Designing a nanobody against a Methylocystis STAS domain-containing protein

The starting design is a nanobody (VHH) of 112 residues that sits against a largely helical face of its target, a STAS domain-containing protein from Methylocystis. All structures and changes in binding described here are computed by a model, not measured.

Target sequence: MKLEIAELDHGVLEILLSGRLDVDGALEIDEDFKNAVAGKRHVVVDLSNVDYLASLGIRTLVLGAKTASNIGGKLVVLAPQRNVEKVLRESNIDTLIPIIRDVAEVDLVFGL

Starting nanobody sequence: EVQLVESGGGLVQAGGSLRLSCVASGILVSKQDMAWYRQPPGNERDWVATIVDGFKIYADSVKGRFTVSRDNAKNTLYLQMNSLEPEDTATYYCWDENLKIWGQGTLVTVSS

Computed backbone of the complex, before any changes:
Amino acid sequence: MKLEIAELDHGVLEILLSGRLDVDGALEIDEDFKNAVAGKRHVVVDLSNVDYLASLGIRTLVLGAKTASNIGGKLVVLAPQRNVEKVLRESNIDTLIPIIRDVAEVDLVFGL
Amino acid sequence: EVQLVESGGGLVQAGGSLRLSCVASGILVSKQDMAWYRQPPGNERDWVATIVDGFKIYADSVKGRFTVSRDNAKNTLYLQMNSLEPEDTATYYCWDENLKIWGQGTLVTVSS
């Protein structure tokens, strides 16, 4: 599991995850993910290169979303693969974490 | 001073049930993201469950058998454990995700 950080327009944090967000993958990136989200109001987690999502990975995303929400911000996921999106929706995580398909939606979802 | 004190562990036969309690002082469990972890003998701590506001997330190994909850009036986090198996034998720890504080642990032994 790899985690890469970029900054989009308007100070939006982009976190690109690549690989399997299973038990091992979530543990590998846990501290880096927490540190990246800390203090950031607008966070996009790009899941386009994530091919598997386990319950510990869902925990990672939910805690990140709560961290952003606690400072008046929001965390969204971008372009999850079909199997990952199914897991997110069946877990009702989409009620807390918006799912967007295209980077062009970023400004709109954050009201920028 | 913040303290988390677990209780309710003990010896139980396979198929049985136990309810663990984590009583908090110095914080309100209603305002924290809380979790349960467990450490099997000779192994590392494993994630069991997390509660974030109304979201409850479980490790696959306990899903359907364990339930995390809280009683805000008693400032207590609970773990209801049903259909216990010998593989559930571990020391169980309460964890505050925000403050990064562990409880002292309570031992659960599941006999075959």
């Amino acid at each position: 599991m790899k985690l890469e950080i970029a900054e989009l327009d308007h100070g939006v944090l982009e976190i690109l995850l690549s690989g399997r967000l299973d038990v091992d993958g979530a543990l590998e990136i846990d501290e880096d993910f927490k540190n990246a989200v800390a203090g950031k109001r607008h966070v996009v987690v790009d899941l386009s290169n994530v091919d598997y999502l386990a319950s510990l990975g869902i925990r990672t995303l939910v805690l990140g979303a709560k961290t952003a929400s606690n400072i008046g911000g929001k965390l969204v996921v971008l372009a999850p693969q079909r199997n990952v999106e199914k897991v997110l929706r069946e877990s009702n995580i989409d009620t807390l974490i918006p799912i967007i398909r295209d980077v062009a939606e970023v400004d709109l979802v954050f009201g920028l | 001073e913040v303290q988390l004190v677990e209780s309710g562990g003990g010896l139980v036969q396979a198929g049985g049930s136990l309810r663990l309690s984590c009583v908090a002082s110095g914080i309100l469990v209603s305002k924290q993201d809380m979790a349960w972890y467990r450490q099997p003998p000779g192994n590392e701590r494993d994630w069991v469950a997390t509660i974030v506001d109304g979201f409850k997330i479980y490790a696959d190994s306990v899903k359907g058998r364990f339930t995390v909850s809280r009683d805000n009036a008693k400032n207590t986090l609970y773990l209801q454990m049903n259909s216990l198996e010998p593989e559930d034998t571990a020391t169980y720890y309460c964890w505050d995700e925000n403050l990064k504080i562990w409880g002292q642990g309570t031992l659960v032994t599941v006999s075959s």

Residues are numbered sequentially along each chain, not by an antibody scheme. The nanobody's CDR2 covers much of the site: T50 lies against target R59, V52 against V62 and K66, F55 against I93 and L96, and I57 against I58, R59 and V62. Nanobody D33 and D53 form salt bridges with target K66, and E97 forms one with R59. From the framework, W47 rests on target S55, L56 and R59, Y37 hydrogen-bonds to R59, and D60 and K63 hydrogen-bond to S55.

Every mutation is in the nanobody. Each variant is compared with the parent, meaning the best design so far.

I57Q, when placed in the parent, shifts predicted binding sharply for the worse. The CDR2 isoleucine lies against target I58, V62 and R59, whereas the glutamine variant cannot be placed reliably on the target. A polar amide is probably a poor partner for this largely nonpolar patch, and I57 stays.

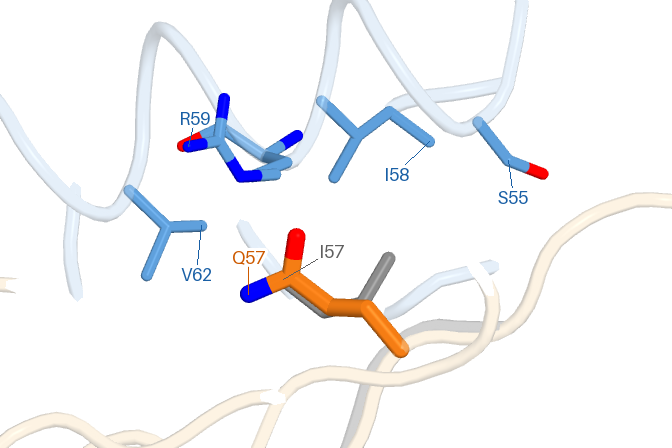
I57Q laid onto the parent's pose beside target S55, I58, R59 and V62, with the old side chain gray, the new one orange and target residues blue. Only one of the repeated predictions is pictured each time, with dashes for its possible hydrogen bonds; the discussion ignores those that don't recur across predictions.

In the presence of D53S, predicted binding appears diminished. The CDR2 aspartate forms a salt bridge with target K66, which the short, uncharged serine only grazes. The missing charge pair is the likely cost, and the parent keeps D53.

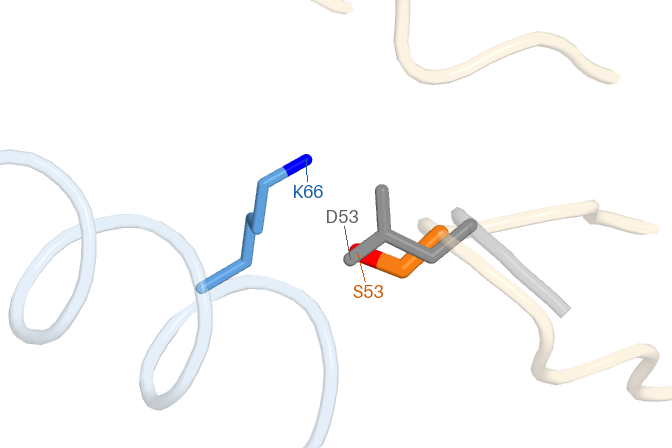
D53S beside target K66.

Once G54K and F55Y are in CDR2, affinity is expected to be higher. Neither glycine nor lysine at 54 makes a lasting contact. At 55, phenylalanine touches target I93 and L96, while tyrosine keeps L96 and hydrogen-bonds to T95. Adding a polar anchor while retaining the ring is a plausible source of the gain, but the mutations are not tested separately. Both pass into the new parent.

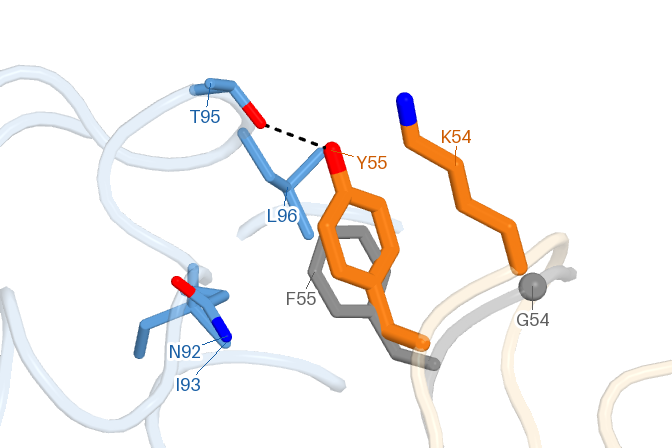
G54K and F55Y with target N92, I93, T95 and L96.

The computed effect of D53Q with E97Q is strongly unfavorable. In the parent, D53 pairs with target K66, while E97 in CDR3 pairs with R59 and touches L63. The variant has no dependable docking position. Amides can hydrogen-bond but lack the charge that complements these basic residues, which may explain the combined loss. Both acids are retained.

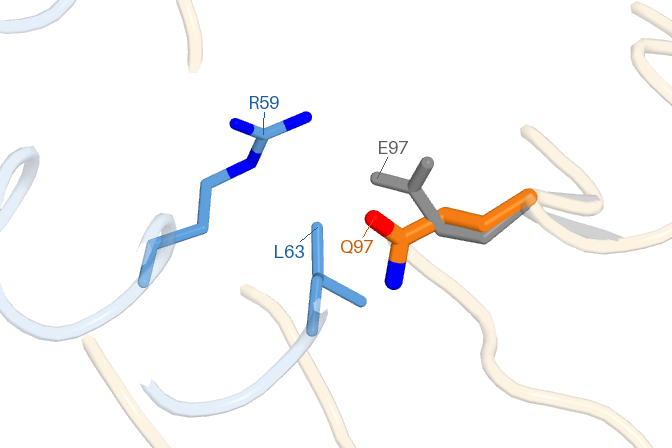
E97Q laid onto the parent's pose near target R59 and L63.

Variant D33N shows a large loss in predicted affinity. The CDR1 aspartate forms a salt bridge with target K66, and with asparagine the model finds no convincing complex. Since the side chains are nearly the same shape, the charge appears to be what matters. D33 stays.

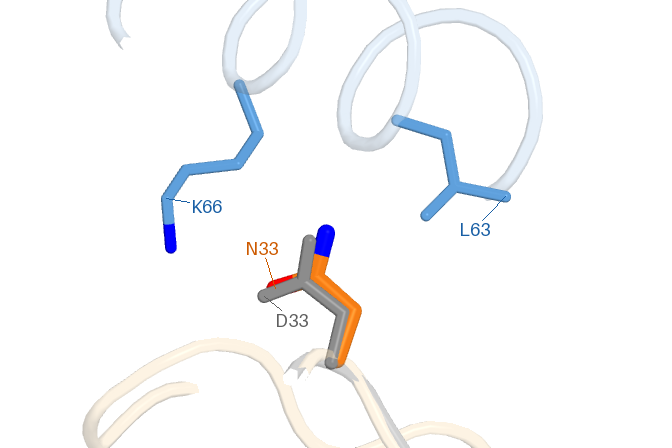
D33N laid onto the parent's pose near target L63 and K66.

Placing D53G and Y55I in the parent makes predicted binding much weaker. Glycine gives up the salt bridge to target K66 and makes no stable contact in its place. Isoleucine still reaches target L96 but cannot supply the tyrosine's hydrogen bond to T95. Either loss could contribute, and neither mutation is kept.

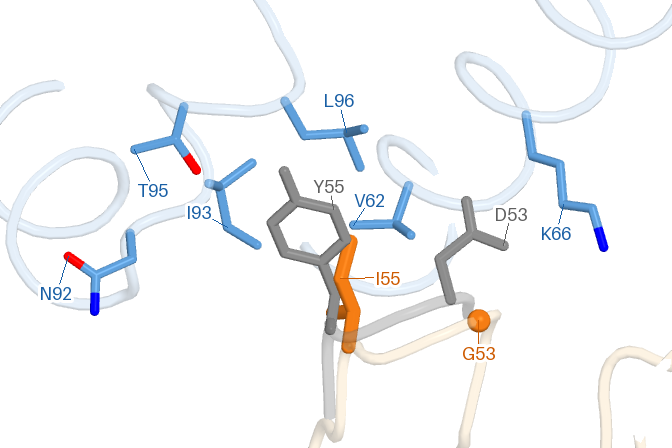
D53G and Y55I with target V62, K66, N92, I93, T95 and L96.

With Y58L present, modelled binding appears enhanced. This CDR2 position hydrogen-bonds to target S55 through its backbone, both before and after the mutation. The new contacts arise nearby: nanobody I57 now touches S55, and D60 gains a hydrogen bond to the S55 backbone. The smaller side chain may let this stretch settle more closely against the target. The variant becomes the parent.

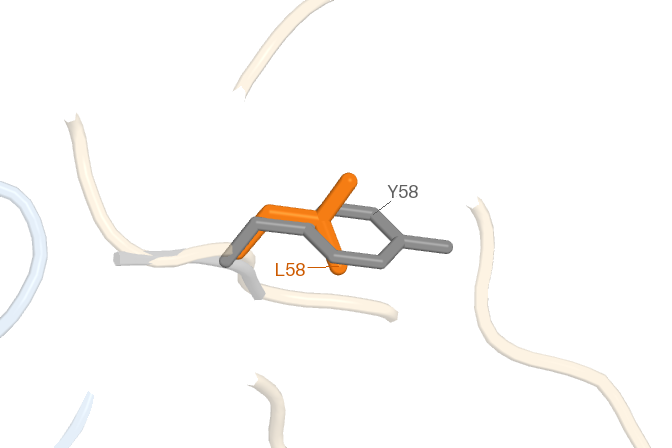
Y58L, with no target residue close enough to be drawn.

Once I57N is in the sequence, affinity is expected to be far lower. In the current parent, I57 fits against target S55, I58 and V62, but the asparagine variant has no reliable bound arrangement. As with glutamine, an amide seems unable to replace the branched hydrocarbon. I57 is retained.

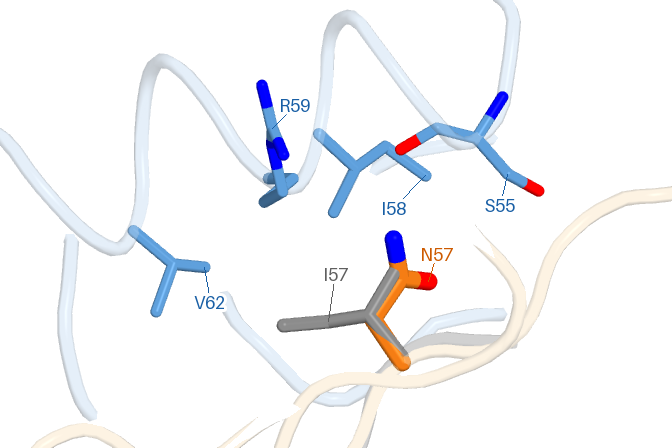
I57N laid onto the parent's pose beside target S55, I58, R59 and V62.

For Y55N together with I57N, the predicted effect on binding is highly unfavorable. The mutations replace the tyrosine that meets target T95 and L96 and the isoleucine that meets S55, I58 and V62, and the docking is again uncertain. I57N alone already causes a large predicted loss, so little can be inferred about Y55N. The parent stands.

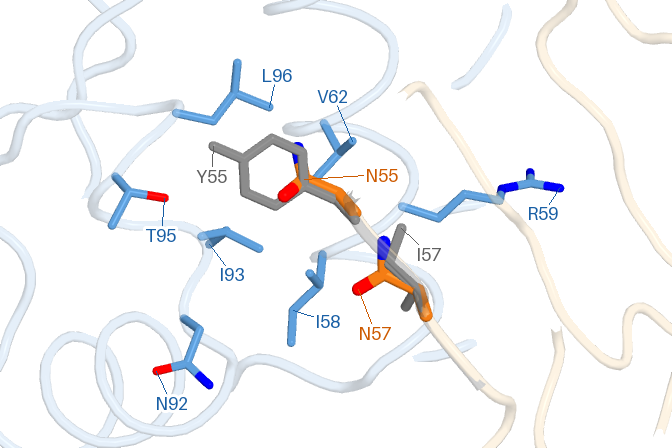
Y55N and I57N laid onto the parent's pose near target I58, R59, V62, N92, I93, T95 and L96.

Variant T50R registers a steep drop in computed affinity. The small CDR2 threonine lies against target R59, and the arginine variant cannot be positioned with confidence. A long, positive side chain would probably both crowd and repel R59. T50 stays.

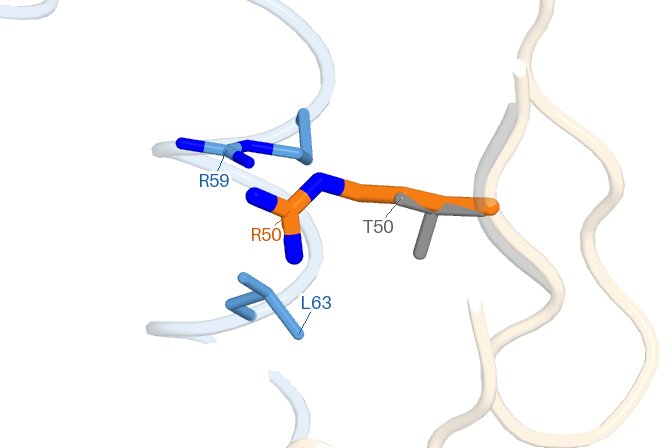
T50R laid onto the parent's pose near target R59 and L63.

D33F, introduced into the parent, moves predicted binding far in the unfavorable direction. The salt bridge to target K66 is no longer possible, and no credible complex emerges. Although target L63 is nearby, a bulky nonpolar ring apparently cannot compensate for the lost charge. The mutation is discarded.

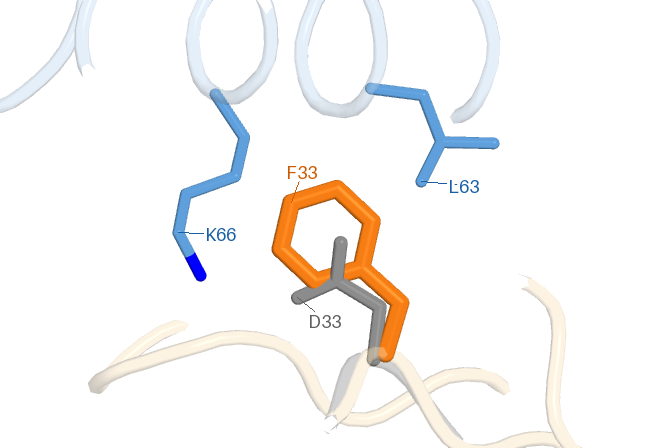
D33F laid onto the parent's pose near target L63 and K66.

In the presence of Y55D and I57V, modelled binding appears greatly diminished. The model cannot settle on how this variant binds. Aspartate would bring a charge where the tyrosine ring meets target L96, and valine would offer less surface to I58 and V62. The pair is dropped, leaving open whether the conservative I57V would be tolerated alone.

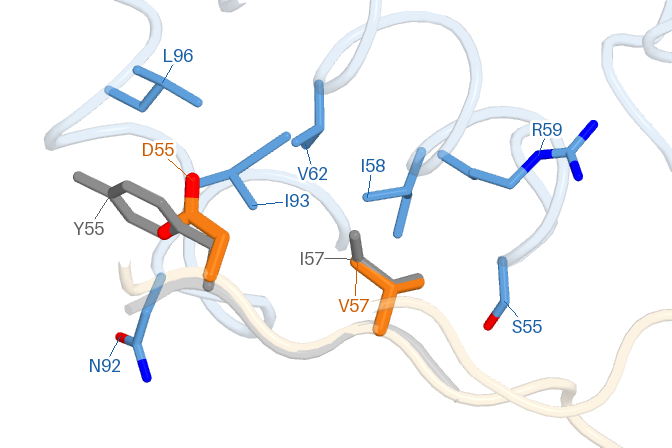
Y55D and I57V laid onto the parent's pose near target S55, I58, R59, V62, N92, I93 and L96.

With D33N and E97D in the sequence, affinity is expected to be lower. N33 touches target L63 but loses the salt bridge to K66. E97, which in this parent pairs with target K34 and lies against L63, becomes an aspartate that only brushes L63 and is apparently too short for the bridge. The loss is milder than for D33N alone in an earlier parent, which the contacts do not explain. Neither mutation is kept.

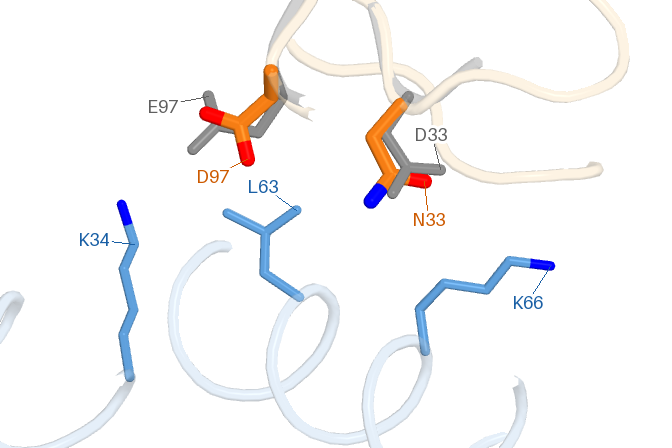
D33N and E97D with target K34, L63 and K66.

The calculated effect of D53T with E97Y is severely unfavorable. These mutations remove the acids that pair with target K66 and K34, respectively, and the variant has no trustworthy placement. Hydroxyl groups are probably weak substitutes for carboxylates beside these lysines, though each mutation's share is unknown. The parent is unchanged.

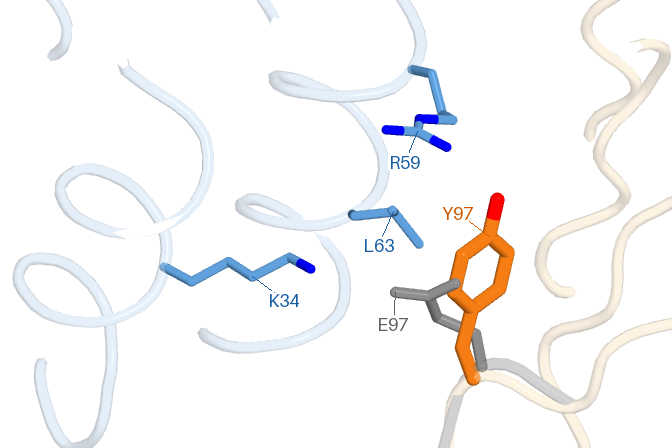
E97Y laid onto the parent's pose near target K34, R59 and L63.

Variant D33S gives a loss in predicted affinity. Serine makes only glancing contact with target L63 and K66, in place of the salt bridge to K66. Nanobody I57 picks up a contact with target R59, but this seems not to offset the missing charge. D33 remains.

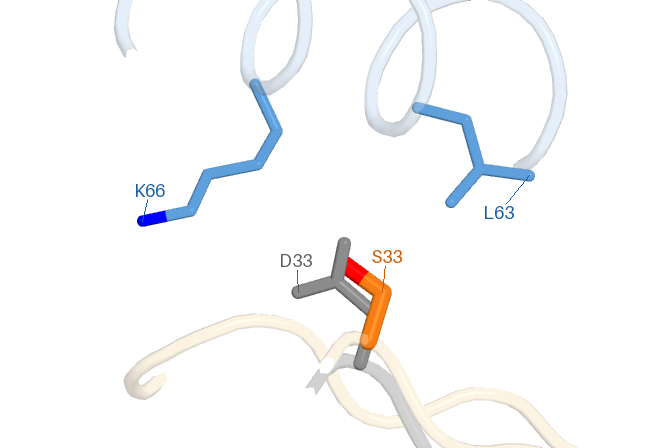
D33S beside target L63 and K66.

D53Y and L58H, when placed in the parent, shift predicted binding strongly downward. Y53 touches target K66 and L96 and hydrogen-bonds to S69, but the salt bridge is gone. H58 keeps the backbone hydrogen bond to target S55. Elsewhere, nanobody I57 gains contact with R59, and D60 loses its bond to the S55 backbone. The new contacts appear to be worth less than those surrendered, and both mutations are rejected.

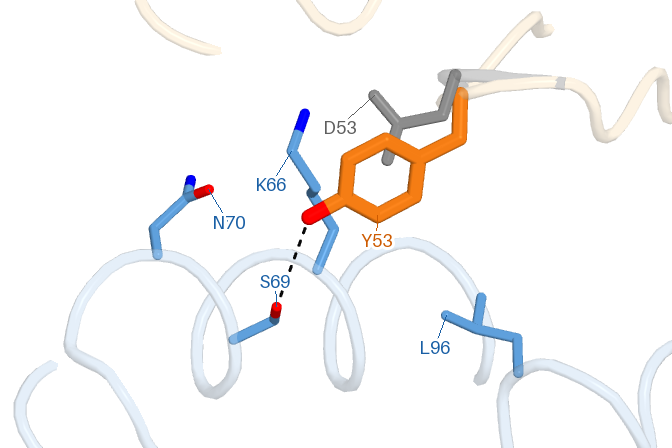
D53Y with target K66, S69, N70 and L96.

With Y55R present, predicted binding appears much reduced. Tyrosine hydrogen-bonds to target T95 and rests against L96, whereas the arginine variant's position on the target is unresolved. Arginine can donate hydrogen bonds, but its flexible, charged side chain probably suits the leucine less well than an aromatic ring does. Y55 stays.

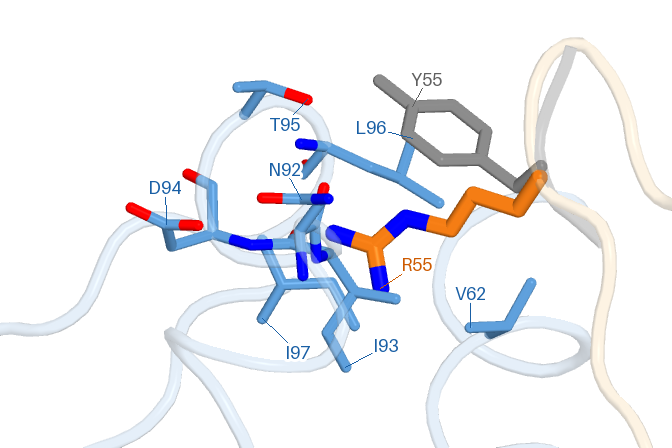
Y55R laid onto the parent's pose near target V62, N92, I93, D94, T95, L96 and I97.

Once T50Y is in the sequence, affinity is expected to be much lower. Tyrosine keeps the contact with target R59 and adds a hydrogen bond to it, while nanobody D33, V52 and I57 gain contacts with K66, L63 and R59, respectively. However, framework Y37 and W47 both lose hold of R59, and D60 loses its bond to the S55 backbone. Like arginine, tyrosine may be too large here, disturbing the surrounding interactions. T50 is retained.

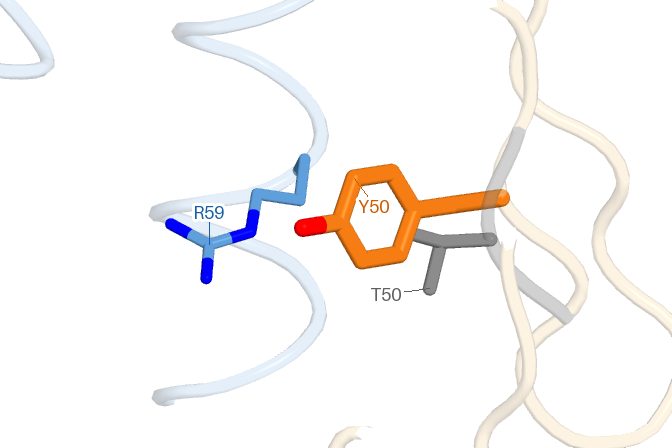
T50Y beside target R59.

The predicted effect of D33Q with E97I is strongly unfavorable. Neither replacement can form the parent's salt bridges, to target K66 and K34 respectively, and the model offers no reliable complex. Isoleucine might suit target L63, but the joint loss of charge probably outweighs any such benefit. The pair is not adopted.

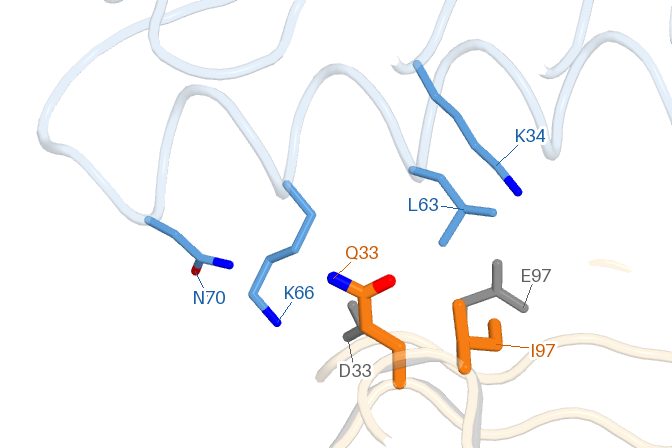
D33Q and E97I laid onto the parent's pose near target K34, L63, K66 and N70.

The best design overall carries G54K, F55Y and Y58L. It is predicted to bind far better than the starting design, and its interface is modelled with confidence.

Final nanobody sequence: EVQLVESGGGLVQAGGSLRLSCVASGILVSKQDMAWYRQPPGNERDWVATIVDKYKILADSVKGRFTVSRDNAKNTLYLQMNSLEPEDTATYYCWDENLKIWGQGTLVTVSS

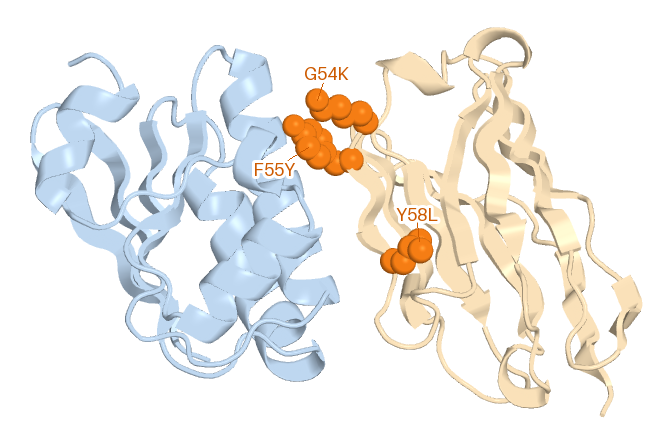
The whole final complex, with the target pale blue, the nanobody pale orange and the side chains that differ from the start as orange spheres.

Against this target, the predictions favor acidic residues facing the lysines. Nanobody D33 and D53 both pair with target K66, and neutralizing either lowers predicted affinity. E97 reaches target K34 and L63, so glutamate looks preferable there, although it is only ever mutated alongside another residue. Nanobody K100 lies close to the like-charged K34, a possible liability that remains untested.

The predictions also favor isoleucine at nanobody position 57, against target I58 and V62, and tyrosine at 55, where it meets both L96 and T95. A small residue such as threonine at 50 appears to leave room for Y37 and W47 to engage target R59. Leucine is preferred to tyrosine at 58, probably through an indirect effect on the contacts around target S55, which framework D60 and K63 help to hold. The changes to avoid are removing the interface acids, placing amides at 57, exchanging the ring at 55 for a charged side chain, and adding bulk at 50, even when that bulk brings a new hydrogen bond.